User: A lone tyrosine is the only aromatic residue in a mostly helical site on the flagellar protein FlgN from Eubacteriales. What suits a nanobody there?

Target: MNQAHKALSSVYEQALAEARKLLQYAWDHYDEAACDDPERLTQILDGRDEIINTLAALDEQAALLQQGLSGNGQALPESLRALKGDVLKTLAAVKERDEAFAAVIRKSLEQLKSLTLKARDMKKLARFIGEVPQSGETIDYSR

Starting nanobody: QVQLVESGGGLVQPGRSLRLSCAASGYDIEFSALAWYRQAPGKQRELVASISVFMRIKYADSVKGRFTISRDNGKNTVYLQMNSLKPEDTAVYYCNVDGNGYWGQGTQVTVSS

In silico complex, binder last:
Amino acid sequence: MNQAHKALSSVYEQALAEARKLLQYAWDHYDEAACDDPERLTQILDGRDEIINTLAALDEQAALLQQGLSGNGQALPESLRALKGDVLKTLAAVKERDEAFAAVIRKSLEQLKSLTLKARDMKKLARFIGEVPQSGETIDYSR
Amino acid sequence: QVQLVESGGGLVQPGRSLRLSCAASGYDIEFSALAWYRQAPGKQRELVASISVFMRIKYADSVKGRFTISRDNGKNTVYLQMNSLKPEDTAVYYCNVDGNGYWGQGTQVTVSS
Repeated sequence: MNQAHKALSSVYEQALAEARKLLQYAWDHYDEAACDDPERLTQILDGRDEIINTLAALDEQAALLQQGLSGNGQALPESLRALKGDVLKTLAAVKERDEAFAAVIRKSLEQLKSLTLKARDMKKLARFIGEVPQSGETIDYSR
Repeated sequence: QVQLVESGGGLVQPGRSLRLSCAASGYDIEFSALAWYRQAPGKQRELVASISVFMRIKYADSVKGRFTISRDNGKNTVYLQMNSLKPEDTAVYYCNVDGNGYWGQGTQVTVSS
């Protein structure tokens, strides 16, 4: 059994767990009623960012492990195809939740501007809205 | 053995478009992190665009809105669509898989009036 393949499978399994955690977070916390409360919106997006940061770190780990394998010409296990597929399917579901939530935030944006907001809070809202593709666009998880 | 062959460069006028291709052989790129880098004379190689393992896309600030990275797994090929080209985009362009330390010869892009 290849030790490098075991390490890579573990990273993909952790990525799947984090993607599912993000999906559950979106279901639990993306609340249209929060659009009347900028501090609550910011707290929701801060919690989302923690999960995304973990997923980004796992993404980087996967690339580093694969770098060693591709440099040696070694084939990746077919089991990784299934795991990657599950990660991407889960993240596609998150994208749908993100698109719905962003649409509500955009609709409420003029009302939010009339409230007192910290500069940090406005930057976070603007970044999230700008990062979430409107219908038909490719997923982009950069912050 | 992994081999990467960049193509599609050329001499073009400012404001025009080019599409770069990077054909991979000896390795299936479907699961790989993919990137385009460029190096102008006398400068360090810099990241232009990337697709991560879990499909996060990043661009250098200087190319956002003008360049688009994409992939075709059936052709085992990664692309860079470069629109609204500027003289400062002049460089040799290289593709990369999973942050590998090995580089091909690249493809020259020259943007000049």

Reply: Every structure and binding effect here is a computer prediction, not a measurement. Numbering runs sequentially along each chain, without an antibody scheme. The binder's CDR2 loop meets that tyrosine, target Tyr12, while CDR1 reaches target Arg81 and CDR3 target Gln67.

User: Do methionine in place of Phe31 and phenylalanine in place of Arg56 improve or worsen the nanobody's binding?

Reply: They improve predicted binding, and this mutant becomes the baseline. In CDR1, Met31 keeps the old ring's contacts and adds target Tyr12. In CDR2, position 56 trades target Ala56 for Leu55 and Leu91. Either hydrophobic gain could be responsible.

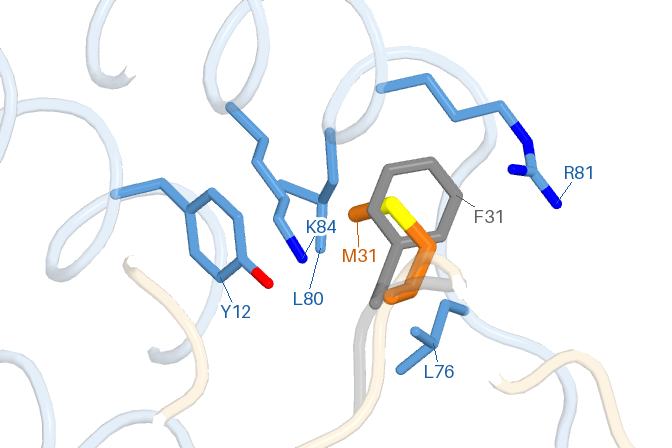
Methionine (orange) in place of Phe31 (gray), with target Tyr12, Leu76, Leu80, Arg81 and Lys84 (blue). Throughout, dashed lines are the polar contacts of just the one model drawn; only those that persist from model to model count as bonds in the text.

User: Would phenylalanine in place of Val53, with arginine in place of Asp98, outcompete the baseline?

Reply: No, it would plausibly lose badly. No reliable pose emerges. Val53 sits against target Ala62 and Ala63, where a ring may not fit, though CDR3's charge reversal could also matter.

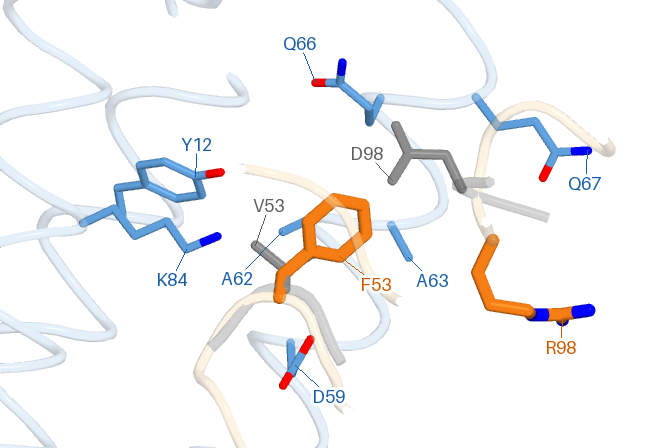
Phe53 and Arg98 mutations, with target Ala62, Ala63 and Gln67.

User: Tag leucine in place of Ala33, plus tryptophan in place of Phe54: better, worse or tie.

Reply: Far worse, as predicted. Position 33 still only grazes the target. Trp54 adds target Leu58, but binder Val53 loses its backbone hydrogen bond to target Asp59, suggesting the larger ring displaces the loop.

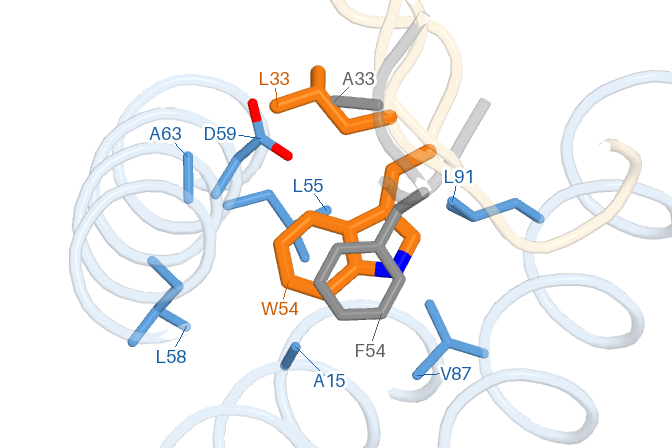
Trp54 and Leu33 mutations, with target Leu58, Asp59 and Ala63.

User: Do isoleucine in place of Met31 and asparagine in place of Phe54 help or hurt?

Reply: They hurt predicted binding greatly, leaving no dependable pose. Small, polar asparagine probably cannot replace a ring nestled against target Tyr12, Ala15 and Val87.

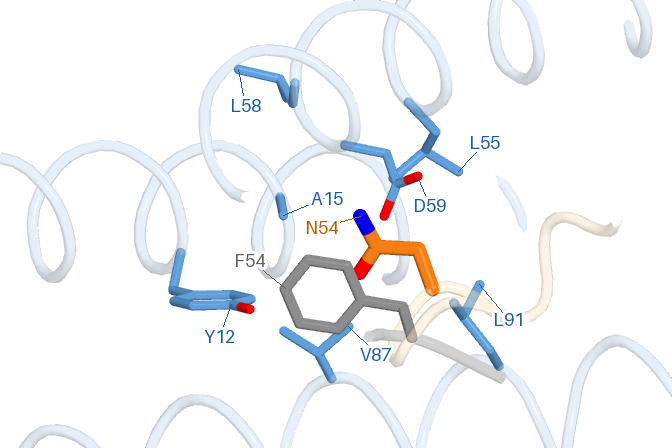
The Asn54 mutation, with target Tyr12, Ala15 and Val87.

User: Would phenylalanine in place of Met31, with asparagine in place of Asp98, beat the baseline?

Reply: No, it is expected to lose heavily. The pose shifts, Phe31 misses target Tyr12, Leu76 and Leu80, and Asn98 only brushes target Gln67. Binder Asp28 also loses its salt bridge to target Arg81.

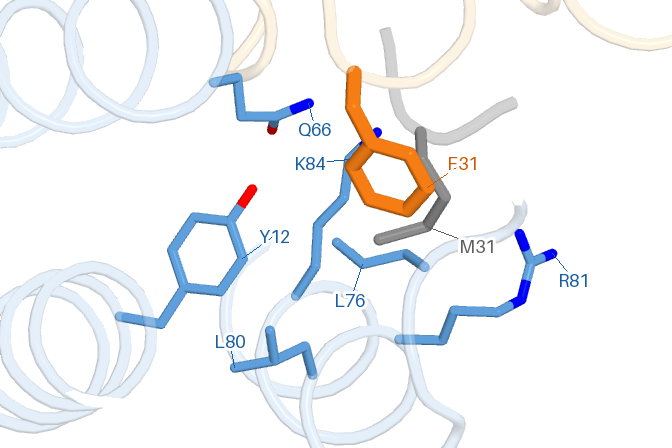
The Phe31 mutation, with target Tyr12, Leu76 and Arg81.

User: Better, worse or tie for glutamate in place of Ser52 and tyrosine in place of Phe56?

Reply: Much worse, by prediction. Ser52's hydrogen bond to target Asp59 gives way to neighbouring negative charges, which probably repel. Tyr56 loses target Leu55 and Leu91.

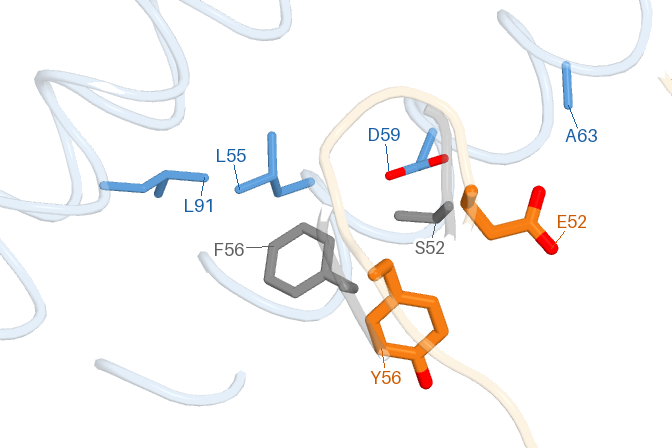
Tyr56 and Glu52 mutations, with target Leu55, Asp59 and Leu91.

User: How do threonine in place of Val53 and arginine in place of Phe54 affect binding?

Reply: They sharply worsen modelled binding, and the nanobody's placement becomes uncertain. Burying a charge where Phe54 meets hydrophobic target residues is a likely cost.

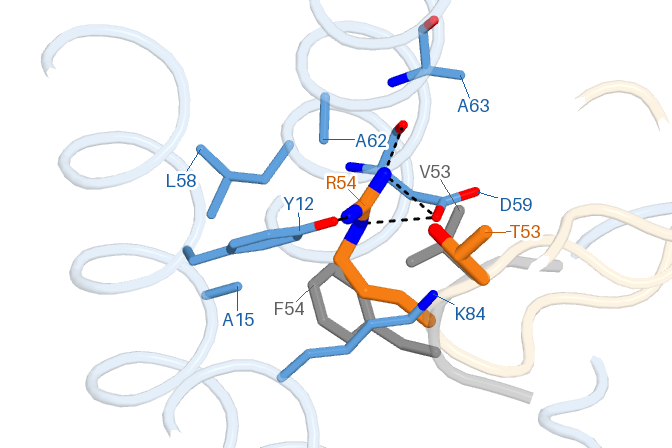
Arg54 and Thr53 mutations, with target Tyr12, Ala15 and Ala62.

User: Would a mutant with alanine in place of Tyr27, lysine in place of Ile57 and arginine in place of Gly99 outcompete the baseline?

Reply: Yes, it is predicted to, and all three carry forward. Arg99 in CDR3 keeps the backbone hydrogen bond to target Gln67, rests against that residue and gains a salt bridge to target Glu60. That is the likeliest benefit, since Ala27 gives up target Ser70 and position 57 makes no lasting contact either way.

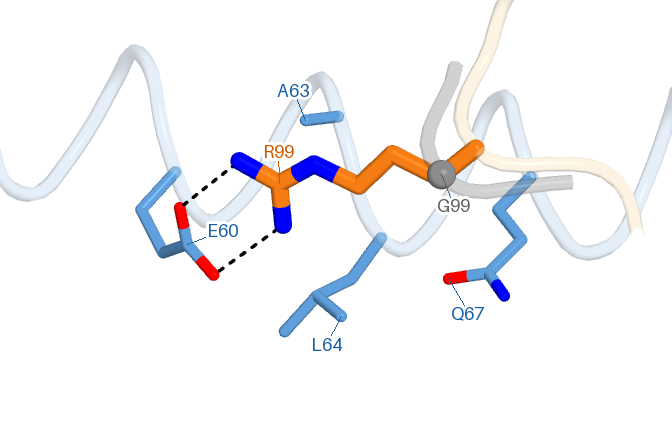
The Arg99 mutation, with target Glu60 and Gln67.

User: Tag proline in place of Ala33, plus arginine in place of Phe56.

Reply: A predicted tie, so the baseline stays. Position 33 remains peripheral, while Arg56 exchanges packing against target Leu55 and Leu91 for glancing contacts. Phe56 therefore seems dispensable, at least alongside this proline.

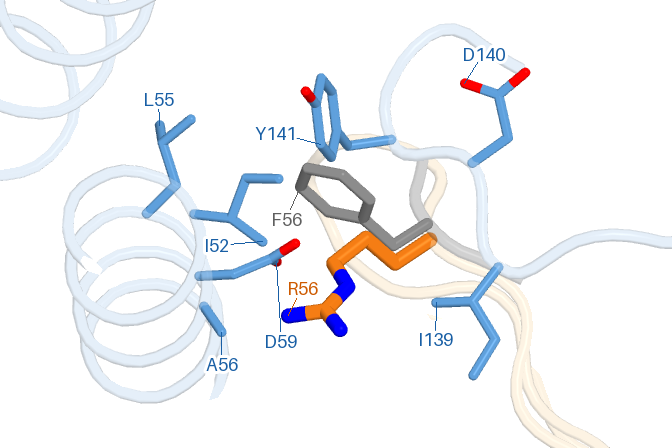
The Arg56 mutation, with target Ile52, Leu55, Ala56 and Asp59.

User: Do glutamate in place of Phe54 and asparagine in place of Arg99 improve or worsen binding?

Reply: They severely worsen computed binding, with no trustworthy pose. Glutamate would bring negative charge into a hydrophobic pocket beside target Asp59, and asparagine cannot form the salt bridge to target Glu60.

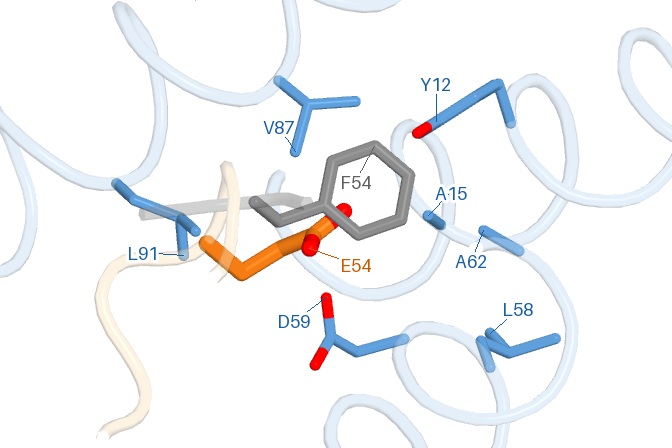
The Glu54 mutation, with target Tyr12, Asp59 and Val87.

User: Would arginine in place of Phe54, with proline in place of Phe56, beat the baseline?

Reply: No, it is predicted to fall far behind and finds no convincing placement. Both CDR2 rings disappear, and proline may also distort the loop.

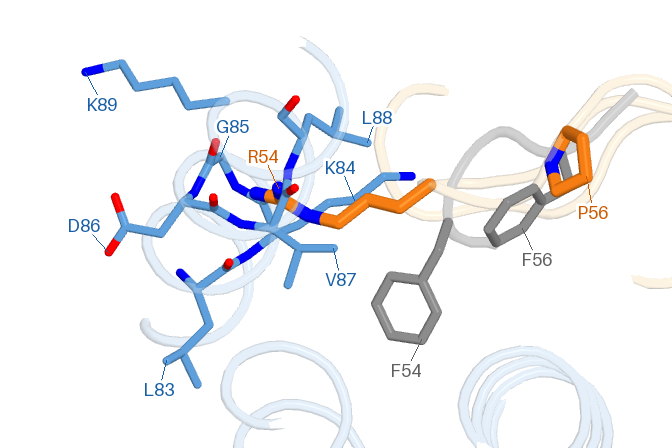
Arg54 and Pro56 mutations laid onto the earlier design's pose, with target Lys84, Val87 and Leu88.

User: Which tag fits tryptophan in place of Val53, asparagine in place of Phe54 and leucine in place of Asp98?

Reply: Worse, by a wide predicted margin. The pose is unresolved, but position 53 may be overfilled and 54 underfilled, while leucine's side chain cannot reproduce Asp98's hydrogen bond to target Gln66.

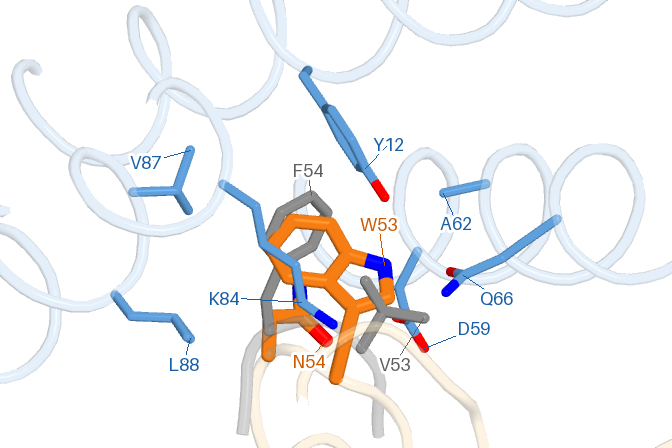
Trp53 and Asn54 mutations, with target Tyr12, Ala62 and Val87.

User: Do glutamate in place of Asp28, leucine in place of Phe56 and glutamate in place of Asp98 help or hurt?

Reply: They hurt predicted binding badly, and no credible pose shows why. The longer acids might misalign with target Arg81 and Gln66, or leucine might cover target Leu55 and Leu91 poorly.

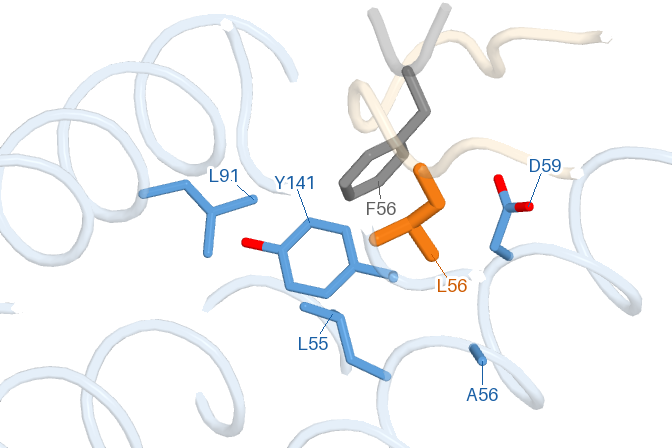
The Leu56 mutation, with target Leu55 and Leu91.

User: Would leucine in place of Val53, with glycine in place of Met55, outcompete the baseline?

Reply: Yes, the prediction favors it, making it the new baseline. Leu53 retains the backbone hydrogen bonds to target Asp59 and Lys84. Gly55 largely releases target Leu88, yet binder Phe54 gains target Leu58. Perhaps a more flexible loop seats the ring better.

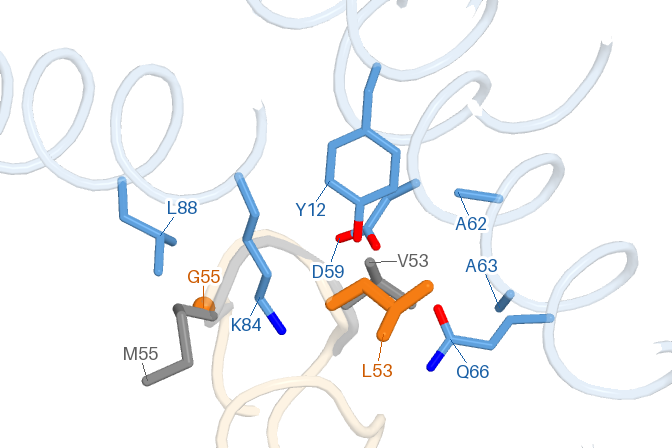
Leu53 and Gly55 mutations, with target Asp59, Lys84 and Leu88.

User: Tag phenylalanine in place of Leu53, plus methionine in place of Phe54.

Reply: Far worse, as modelled. The pose shifts: Phe53 leaves target Ala62 and Ala63 for Val87 and Leu88, and Met54 loses target Tyr12. Both positions lose their backbone hydrogen bonds, and CDR1's salt bridges to target Arg81 break.

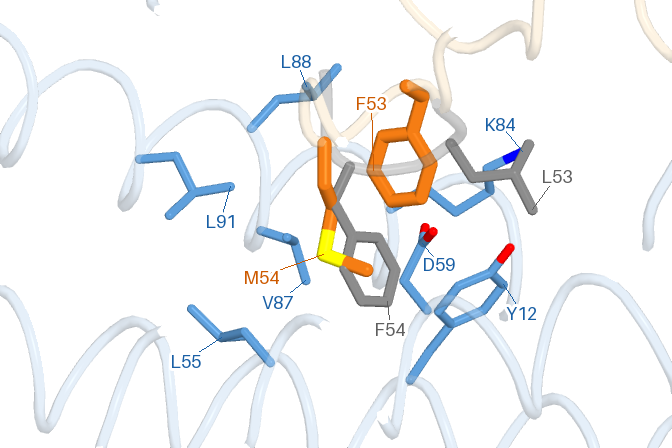
Met54 and Phe53 mutations, with target Tyr12, Val87 and Leu88.

User: Do alanine in place of Leu53, tryptophan in place of Phe56 and lysine in place of Arg99 improve or worsen binding?

Reply: They worsen predicted binding. Ala53 loses target Ala62 and Gln66, Trp56 moves off target Leu91, and Lys99 keeps the salt bridge but loses target Gln67. Preserving charge apparently does not make up for the altered packing.

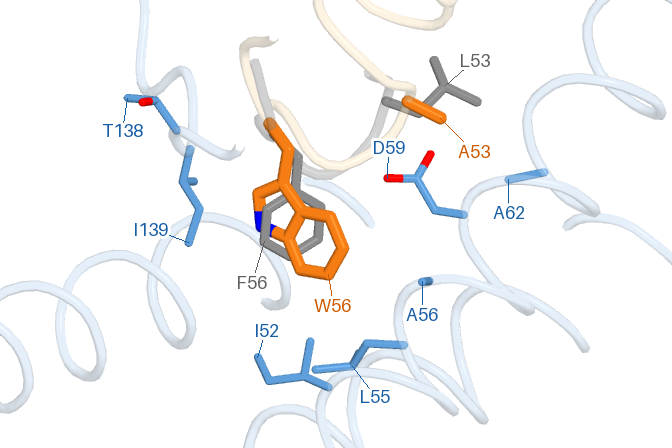
Ala53 and Trp56 mutations, with target Leu55, Ala62 and Ile139.

User: Would threonine in place of Ser32, with tryptophan in place of Phe54, beat the baseline?

Reply: No, a heavy loss is expected. Position 32 in CDR1 stays marginal. Trp54 gains a hydrogen bond to target Leu55's backbone, but binder Ser52 loses its bond to target Asp59, and binder Leu53 loses both target alanines. Again, tryptophan seems to dislodge its neighbours.

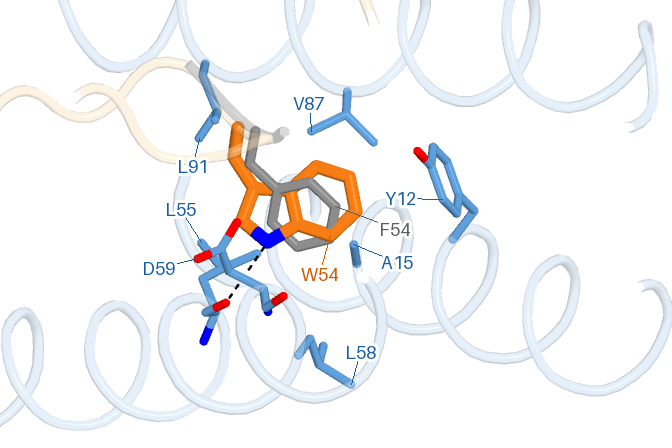
The Trp54 mutation, with target Tyr12, Leu55 and Asp59.

User: Which design comes out best?

Reply: The one carrying Ala27, Met31, Leu53, Gly55, Phe56, Lys57 and Arg99, predicted to be far better than the start: QVQLVESGGGLVQPGRSLRLSCAASGADIEMSALAWYRQAPGKQRELVASISLFGFKKYADSVKGRFTISRDNGKNTVYLQMNSLKPEDTAVYYCNVDRNGYWGQGTQVTVSS

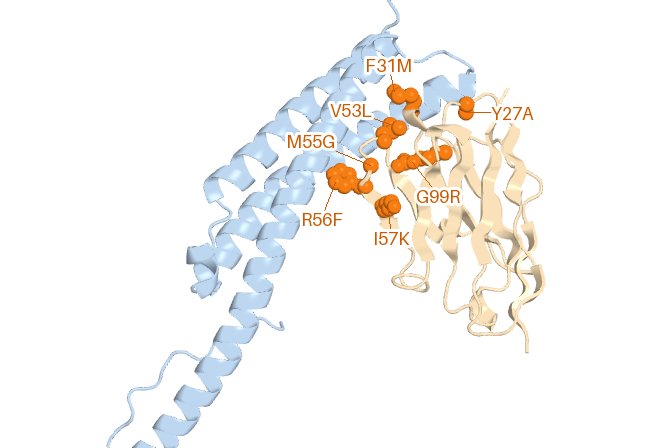
The final complex, with the target pale blue, the binder pale orange and side chains differing from the start as orange spheres.

User: What does this target want from a binder?

Reply: The predictions favor a hydrophobic centre. Binder Phe54 sits against target Tyr12, Ala15, Leu58 and Val87, a medium aliphatic residue at binder position 53 covers target Ala62 and Ala63, and binder Met31 meets target Leu76 and Leu80. Binder position 56 suits phenylalanine, although arginine can be tolerated.

Around that centre, they favor matched polar partners: binder Ser52 for target Asp59, binder Asp28 and Glu30 for target Arg81, binder Asp98 for target Gln66, and binder Arg99 for target Glu60.

They disfavor an acid at binder position 52, aromatic rings at 53 and every tested replacement for Phe54. Because the mutations always come in groups, each individual preference remains an inference.